Researcher: The target is a thioredoxin family protein from Flavobacteriaceae.

Target sequence: MTPKIIQTEEEYKEVIENNDSVLIYFGTQSCGVSESMEEKVYGLIEEKFPKIKFFYVNINFSPKITATYNAFSEPTVLVYFSGKEYVRKSRHFGLFELENAIERIYNIFY

Starting minibinder sequence: NELEKAMKDLKELYKIYMELKGEEYDEEKLKKDVELIMEDRGMNEEQKVEFVLFLIKVVAKKIEALQ

Here is the predicted structure of the unmutated complex.
Amino acid sequence: MTPKIIQTEEEYKEVIENNDSVLIYFGTQSCGVSESMEEKVYGLIEEKFPKIKFFYVNINFSPKITATYNAFSEPTVLVYFSGKEYVRKSRHFGLFELENAIERIYNIFY
Amino acid sequence: NELEKAMKDLKELYKIYMELKGEEYDEEKLKKDVELIMEDRGMNEEQKVEFVLFLIKVVAKKIEALQ
């Protein structure tokens, strides 16, 4: 997988405002690590929630974004619908827990 | 009471949307899902009203796109 990477707050705002639904994954590892939580989340979105666009923020390379959106815990997943944050999972969450949270709002939207 | 009014409007509108899509309308599932989102987000009463009004706008736009 090759997720699009957000580096600046301007890019973050553009992504959130210009797409119907967006997932932002905050992490510290490069994408493509086998069996990583990042790869598992990407696979979930691709298979079950294909209308959500997936983006990545590196916590260490984009500290201003991390601070602005309070995403210091690795990993943090934020999901936006119509520019508003409706799912936030940090640190110790299961993939099923994330799936259920997304599904509730996704099914209302779509 | 403001929240109750907004929820009534959402339920009526979502029923129309599901009928236009040819899908089964489950009022209790809609209510449960909305309440779980509110709880997960820790919404106060004002935020709950704003969220339901936002969902009304989203559903209205989806209906308009189908016609």

Modeller: All structures and binding outcomes here are computed predictions, not measurements.

Researcher: What does F to W at position 51, in the binder's third helix, do?

Modeller: It is predicted to impair binding severely. F51 rests against the target's Y86 and I105. Tryptophan reaches the same residues, but other contacts shift: the binder's R41 leaves Y86, and its L55 moves from the target's I108 to F109. The larger ring probably disturbs a close fit, so F51 stays.

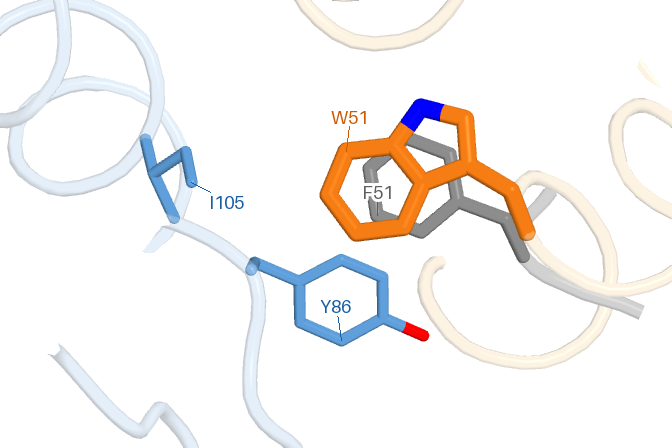
F to W at binder position 51 beside target Y86 and I105, with the old side chain gray, the new one orange and target residues blue. Here and below, any dashes link polar atoms that lie close in one sampled model; the text follows the consensus of the predictions, so the two can differ.

Researcher: And F to Y at the same position?

Modeller: Predicted binding suffers badly again, and the binder has no reliable placement on the target. Tyrosine adds only a hydroxyl, which suggests that this spot has little room for extra bulk or a polar group. The starting design stands.

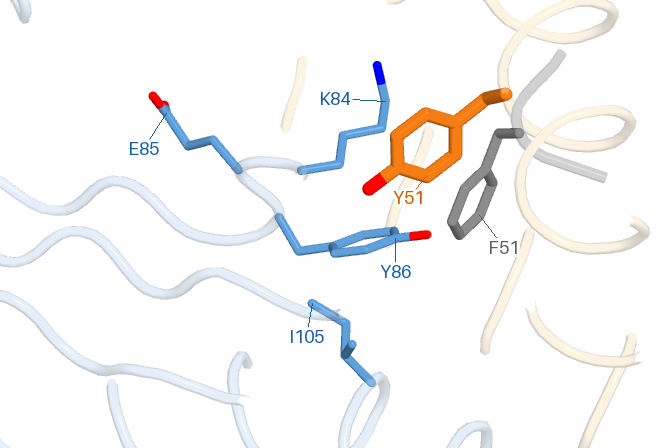
F to Y at binder position 51, with target K84, E85, Y86 and I105.

Researcher: What about Y to R at position 14, in the first helix?

Modeller: That is predicted to improve binding. Y14 hydrogen-bonds to the backbone of target N107 and lies against I108, whereas arginine hydrogen-bonds to the backbone of both. They sit at the end of a helix, where exposed carbonyls plausibly suit a positively charged donor. Although the binder's K21 loses its bond to target Y110 and its F54 leaves target K84, this becomes the best design so far.

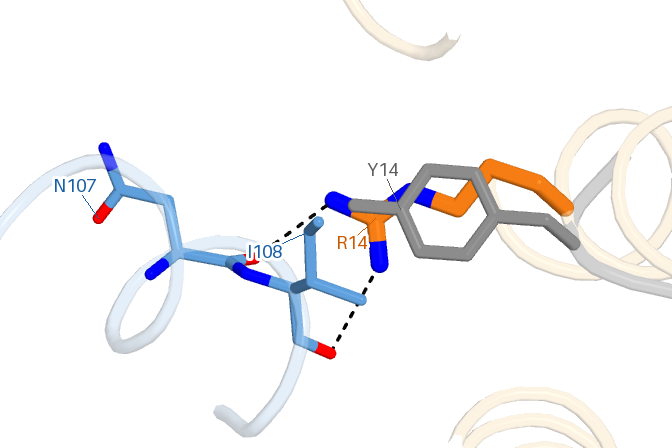
Y to R at binder position 14, with target N107 and I108.

Researcher: Suppose we combine R to G at position 14, R to Y at 41 and F to Y at 54.

Modeller: Together they are predicted to impair binding. Glycine gives up the backbone bonds of R14. Y41, in the second helix, hydrogen-bonds to target E85 but cannot replace arginine's salt bridge. Y54, in the third, gains a hydrogen bond to target S82 and loses contact with Y86. No single substitution can be blamed, and none is kept.

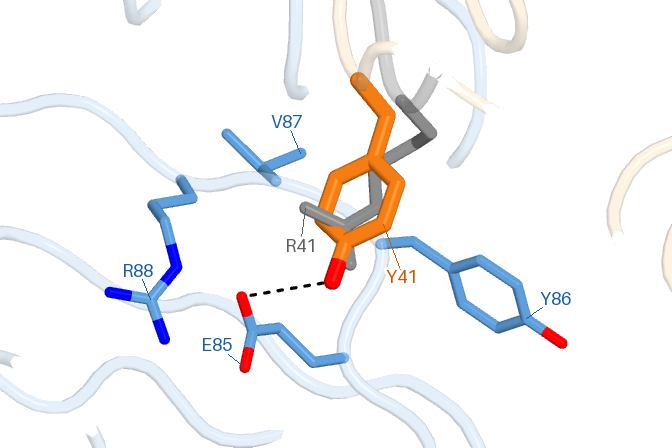
R to Y at binder position 41, with target E85, Y86, V87 and R88.

Researcher: How does K to E at position 57 fare?

Modeller: Predicted binding is essentially unchanged. Neither side chain at this third-helix position holds a contact with the target, which may be why reversing the charge matters so little. K57 stays for now.

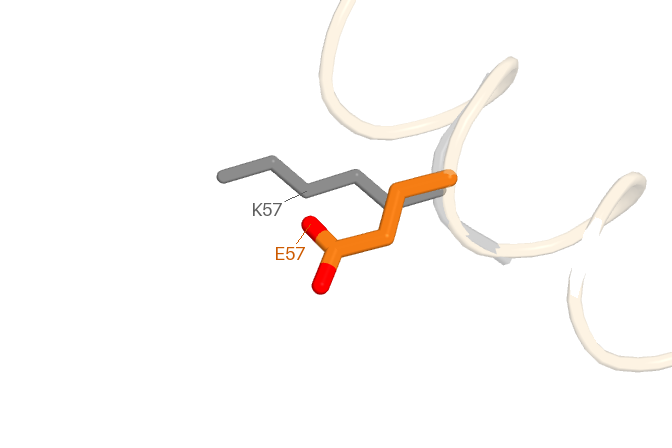
K to E at binder position 57, with no target residue close enough to draw.

Researcher: And E to P at position 24?

Modeller: It makes no real difference to predicted binding. This loop position is away from the target, and loops often accommodate proline's rigid backbone. The binder's R14 picks up some packing against target I108, but the variant is not adopted.

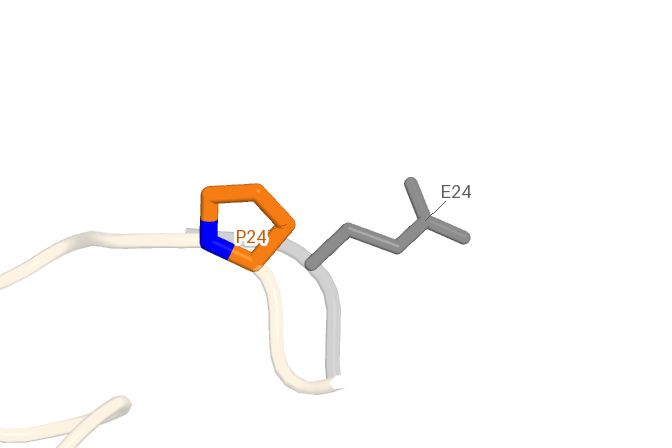
E to P at binder position 24, with no target residue near enough to show.

Researcher: What happens with D to E at position 33, F to W at 54 and V to W at 58?

Modeller: The combination is predicted to impair binding greatly, leaving no trustworthy bound arrangement. In the best design so far, D33 lies against target R104, F54 against S82, Y86 and F109, and V58 against F109. Tryptophans a helical turn apart may crowd that surface, though their effect cannot be separated from that of E33. All three are dropped.

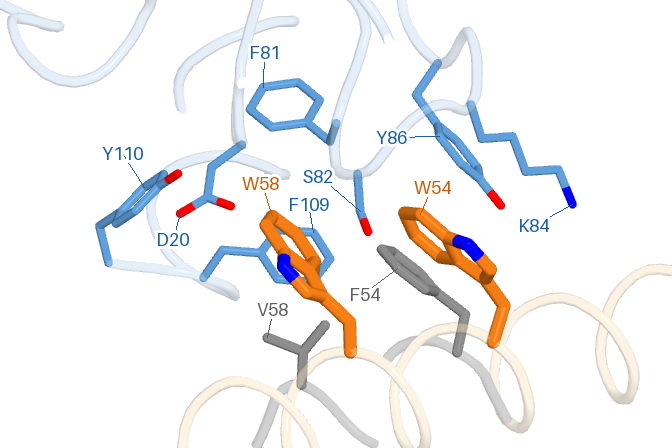
V to W at binder position 58 and F to W at 54, with target residues including F81, S82, Y86 and F109.

Researcher: What about K to I at position 31, in the second helix?

Modeller: The prediction is improved binding, making this the best design so far. Neither lysine nor isoleucine has a lasting contact with the target, so the contacts do not explain the gain.

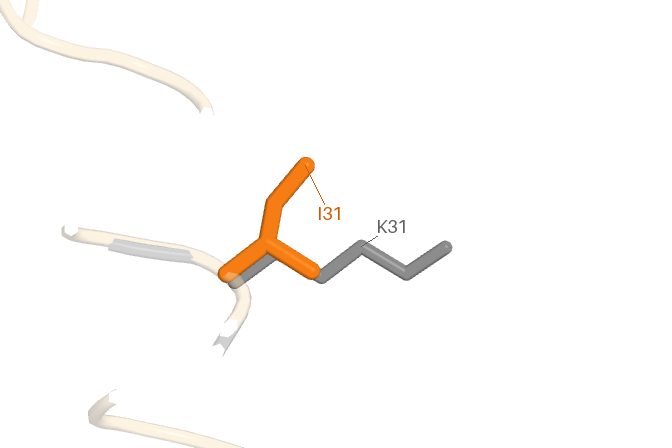
K to I at binder position 31, with no target residue within drawing range.

Researcher: Now take Y to E at position 17, L to M at 36 and K to E at 57.

Modeller: This set is predicted to improve binding, and all three are carried forward. In the first helix, Y17 only grazes target Y110, and E17 has no steady contact. M36, in the second, lies against target R104 as leucine did, while E57 stays clear of the target. The binder even loses backbone hydrogen bonds, from R14 to target I108 and from K62 to target Y110. The contacts leave the gain unexplained. E57 alone was neutral earlier, but that does not establish which substitution helps here.

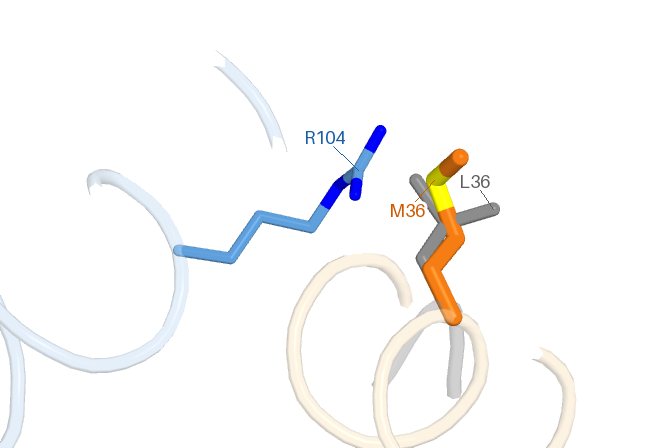
L to M at binder position 36, with target R104.

Researcher: What does D to E at position 40 do?

Modeller: Binding is predicted to stay about level. D40, in the second helix, forms a salt bridge with target K89, and the longer glutamate pairs with target R104 instead. The binder's R41 also gains a hydrogen bond to the backbone of target E85. One ion pair seems about as good as the other, and D40 remains.

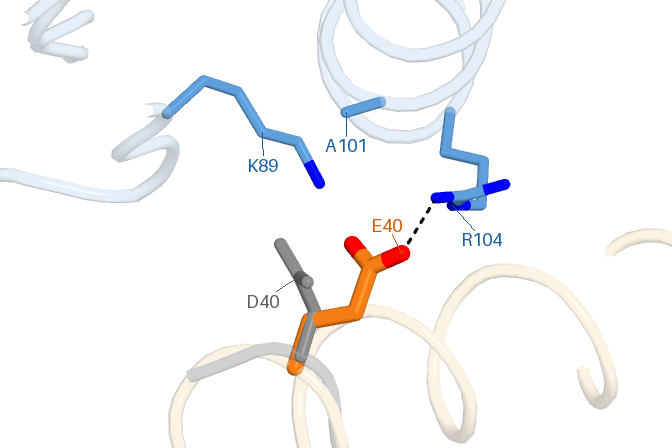
D to E at binder position 40, with target K89, A101 and R104.

Researcher: And E to K at position 50, in the third helix?

Modeller: There is little change in predicted binding. The salt bridge from E50 to target K84 disappears, and lysine finds no partner. That pair probably contributes little, as is common for ion pairs exposed to water. We keep E50.

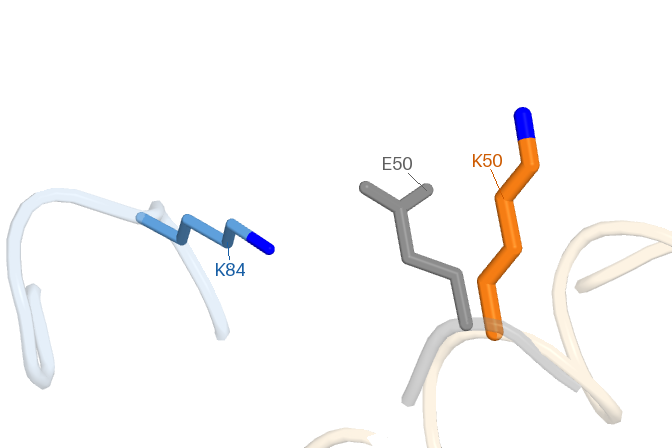
E to K at binder position 50, with target K84.

Researcher: How about D to E at position 33, M to Q at 36 and D to N at 40?

Modeller: A large loss of binding is predicted. Along the second helix, E33 only brushes target R104, Q36 still lies against it, and neutral N40 loses the salt bridge to target K89. Further off, the binder's R14 and L30 lose their holds on target N107 and I108. Changing this face may unsettle the wider interface, but the responsible substitution is unclear, and the set is discarded.

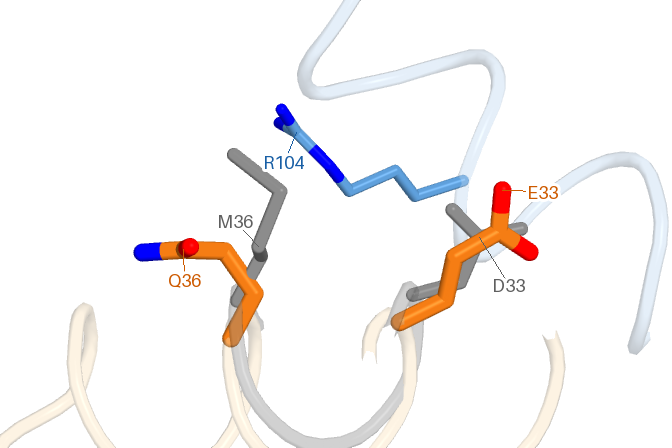
D to E at binder position 33 and M to Q at 36, with target R104.

Researcher: What comes of K to S at position 62?

Modeller: It is predicted to impair binding. From the third helix, K62 hydrogen-bonds to the backbone of target I108 and lies along F109 and Y110. Serine keeps none of this, presumably because it is too short to reach, so lysine stays.

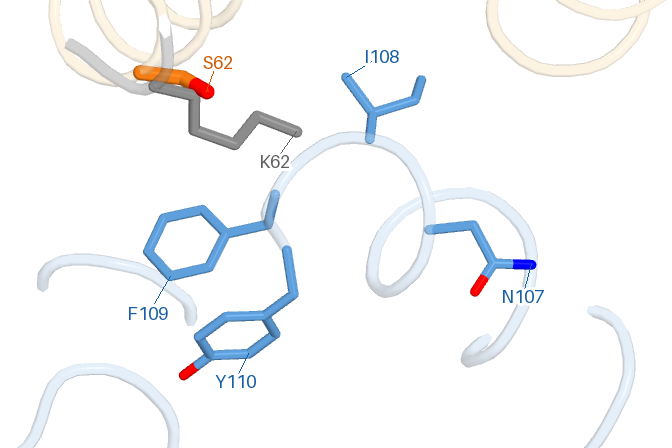
K to S at binder position 62, with target N107, I108, F109 and Y110.

Researcher: And R to K at position 41?

Modeller: Predicted binding holds about steady. Lysine preserves the salt bridge to target E85 and the packing on Y86. It loses the packing against E85, but also avoids arginine's closeness to the positive target R88. These may offset each other, and R41 is retained.

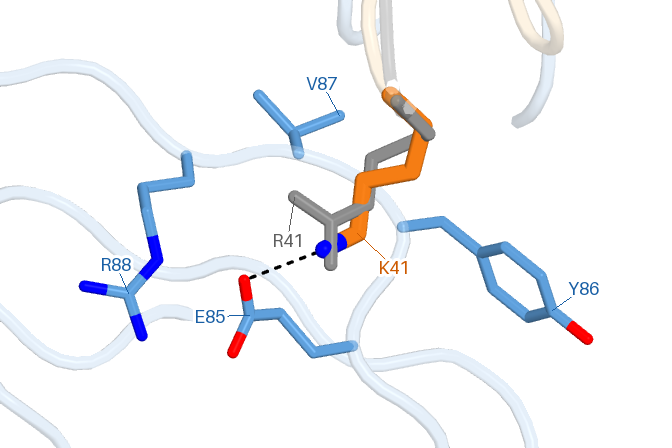
R to K at binder position 41, with target E85, Y86, V87 and R88.

Researcher: Consider D to H at position 33, F to Q at 51 and F to D at 54.

Modeller: These are predicted to impair binding drastically, with no dependable bound structure. D33 normally meets target R104, while F51 and F54 together cover the target's F81, S82, Y86, I105 and F109. Putting polar groups on that largely hydrophobic patch is a likely cause, although H33 may contribute. None is carried forward.

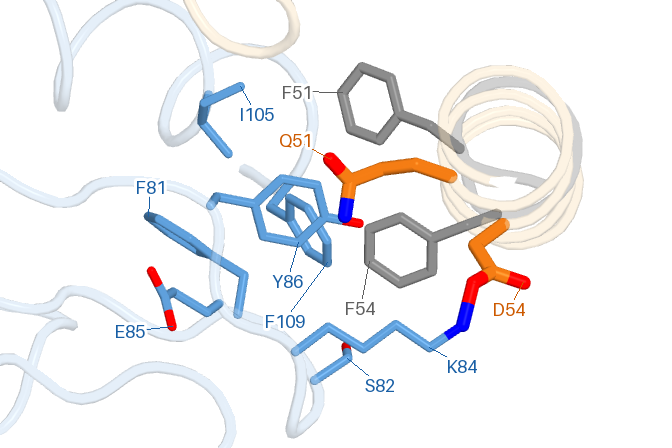
F to D at binder position 54 and F to Q at 51, with target residues including F81, Y86, I105 and F109.

Researcher: What does F to A at position 54 do by itself?

Modeller: Impaired binding is the prediction. Phenylalanine spans target F81, S82, Y86 and F109, whereas alanine scarcely reaches Y86. The binder's L55 gains contact with F109, apparently too little to make up for the missing ring. F54 stays.

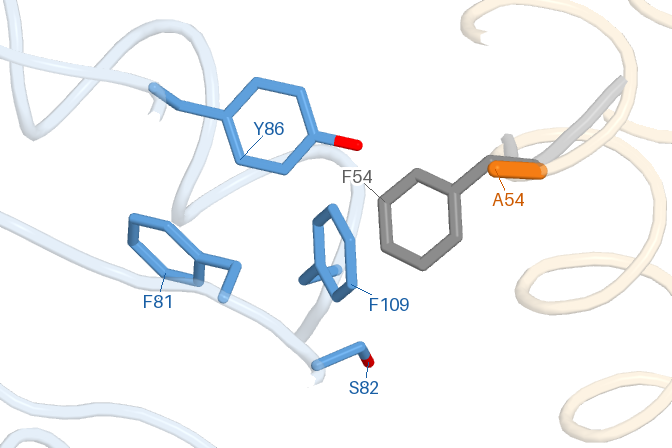
F to A at binder position 54, with target F81, S82, Y86 and F109.

Researcher: What about R to Q at position 41?

Modeller: The variant is predicted to bind about as well as the best design so far. Glutamine loses the salt bridge to target E85, but still rests on Y86 and hydrogen-bonds to its backbone. The binder's D40 meanwhile switches from target K89 to R104. A positive charge at 41 therefore seems optional, though R41 is left in place.

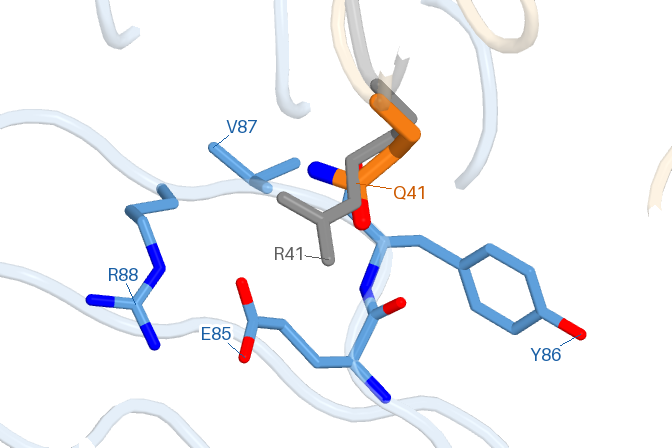
R to Q at binder position 41, with target E85, Y86, V87 and R88.

Researcher: And V to I at position 34, in the second helix?

Modeller: No appreciable change in binding is predicted. Both side chains only skim target I108, so the extra carbon seems to add nothing useful. V34 remains.

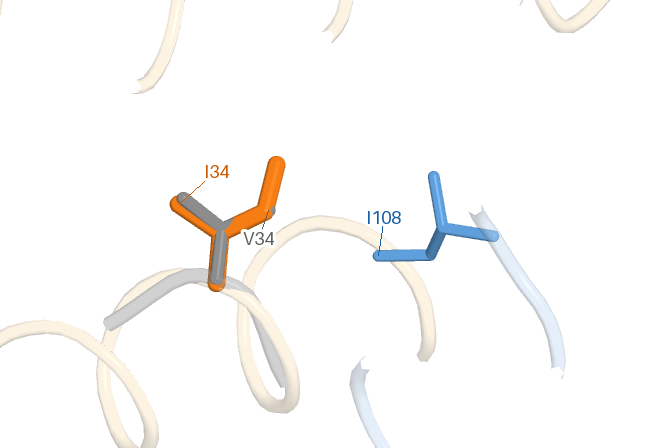
V to I at binder position 34, with target I108.

Researcher: What happens with L to A at position 30, M to N at 36 and E to D at 50?

Modeller: That variant is predicted to impair binding heavily and is set aside. A30, in the second helix, loses leucine's contact with target I108. N36 still meets target R104, but D50 no longer pairs with target K84. The binder's R14, M43 and F54 also lose contact with target N107, Y86 and S82, respectively. Since losing the K84 bridge was tolerated before, positions 30 and 36 are likelier suspects, but neither is changed alone here.

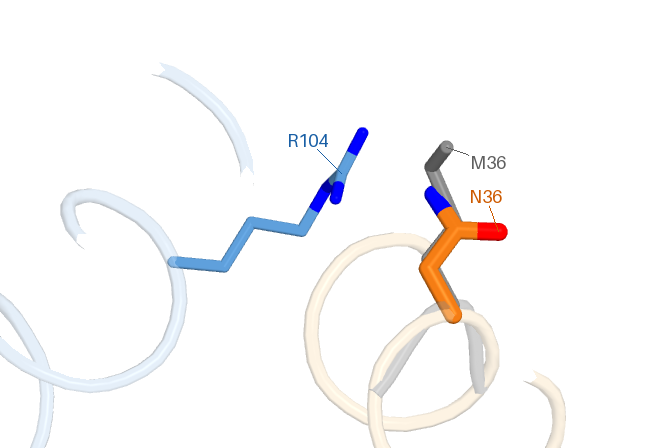
M to N at binder position 36, with target R104.

Researcher: Which design comes out best overall?

Modeller: The one carrying R14, E17, I31, M36 and E57. It is predicted to bind far better than the starting design, and its modelled interface is confident.

Final sequence: NELEKAMKDLKELRKIEMELKGEEYDEEKLIKDVEMIMEDRGMNEEQKVEFVLFLIEVVAKKIEALQ

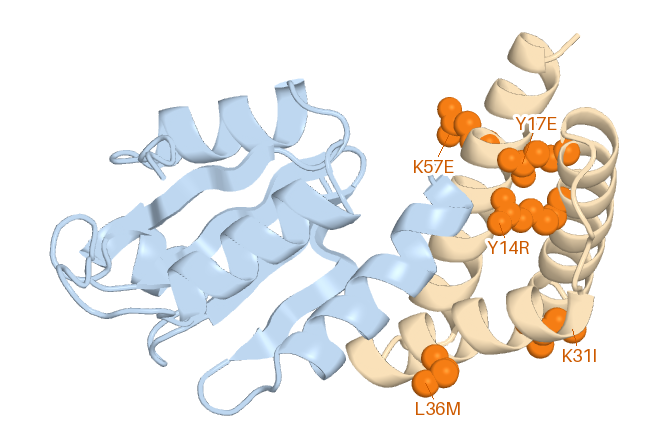
The whole final complex, with the target pale blue, the binder pale orange and side chains that differ from the start as orange spheres.

Researcher: So what does this target want from a binder?

Modeller: The predictions favor phenylalanine at binder positions 51 and 54, covering the target's Y86, I105, F81 and F109. Around them, the binder's L30, I37, L55 and V58 supply aliphatic packing against the helix bearing target I105, I108 and F109. At that helix's end, long positive side chains are favored, with binder R14 and K62 donating hydrogen bonds to the target backbone.

Facing target R104, the best design has D33 and a hydrophobic M36, though the evidence for both comes from combined substitutions. The surrounding charges look more flexible: binder position 40 accepts D or E, 41 accepts R, K or Q, and 50 tolerates charge reversal. Positions away from the target can matter too, as binder I31 shows.

The predictions argue against enlarging F51 or adding a hydroxyl to it, and against shortening F54 or K62. Less directly, they warn against crowding the hydrophobic patch with tryptophans or filling it with polar side chains.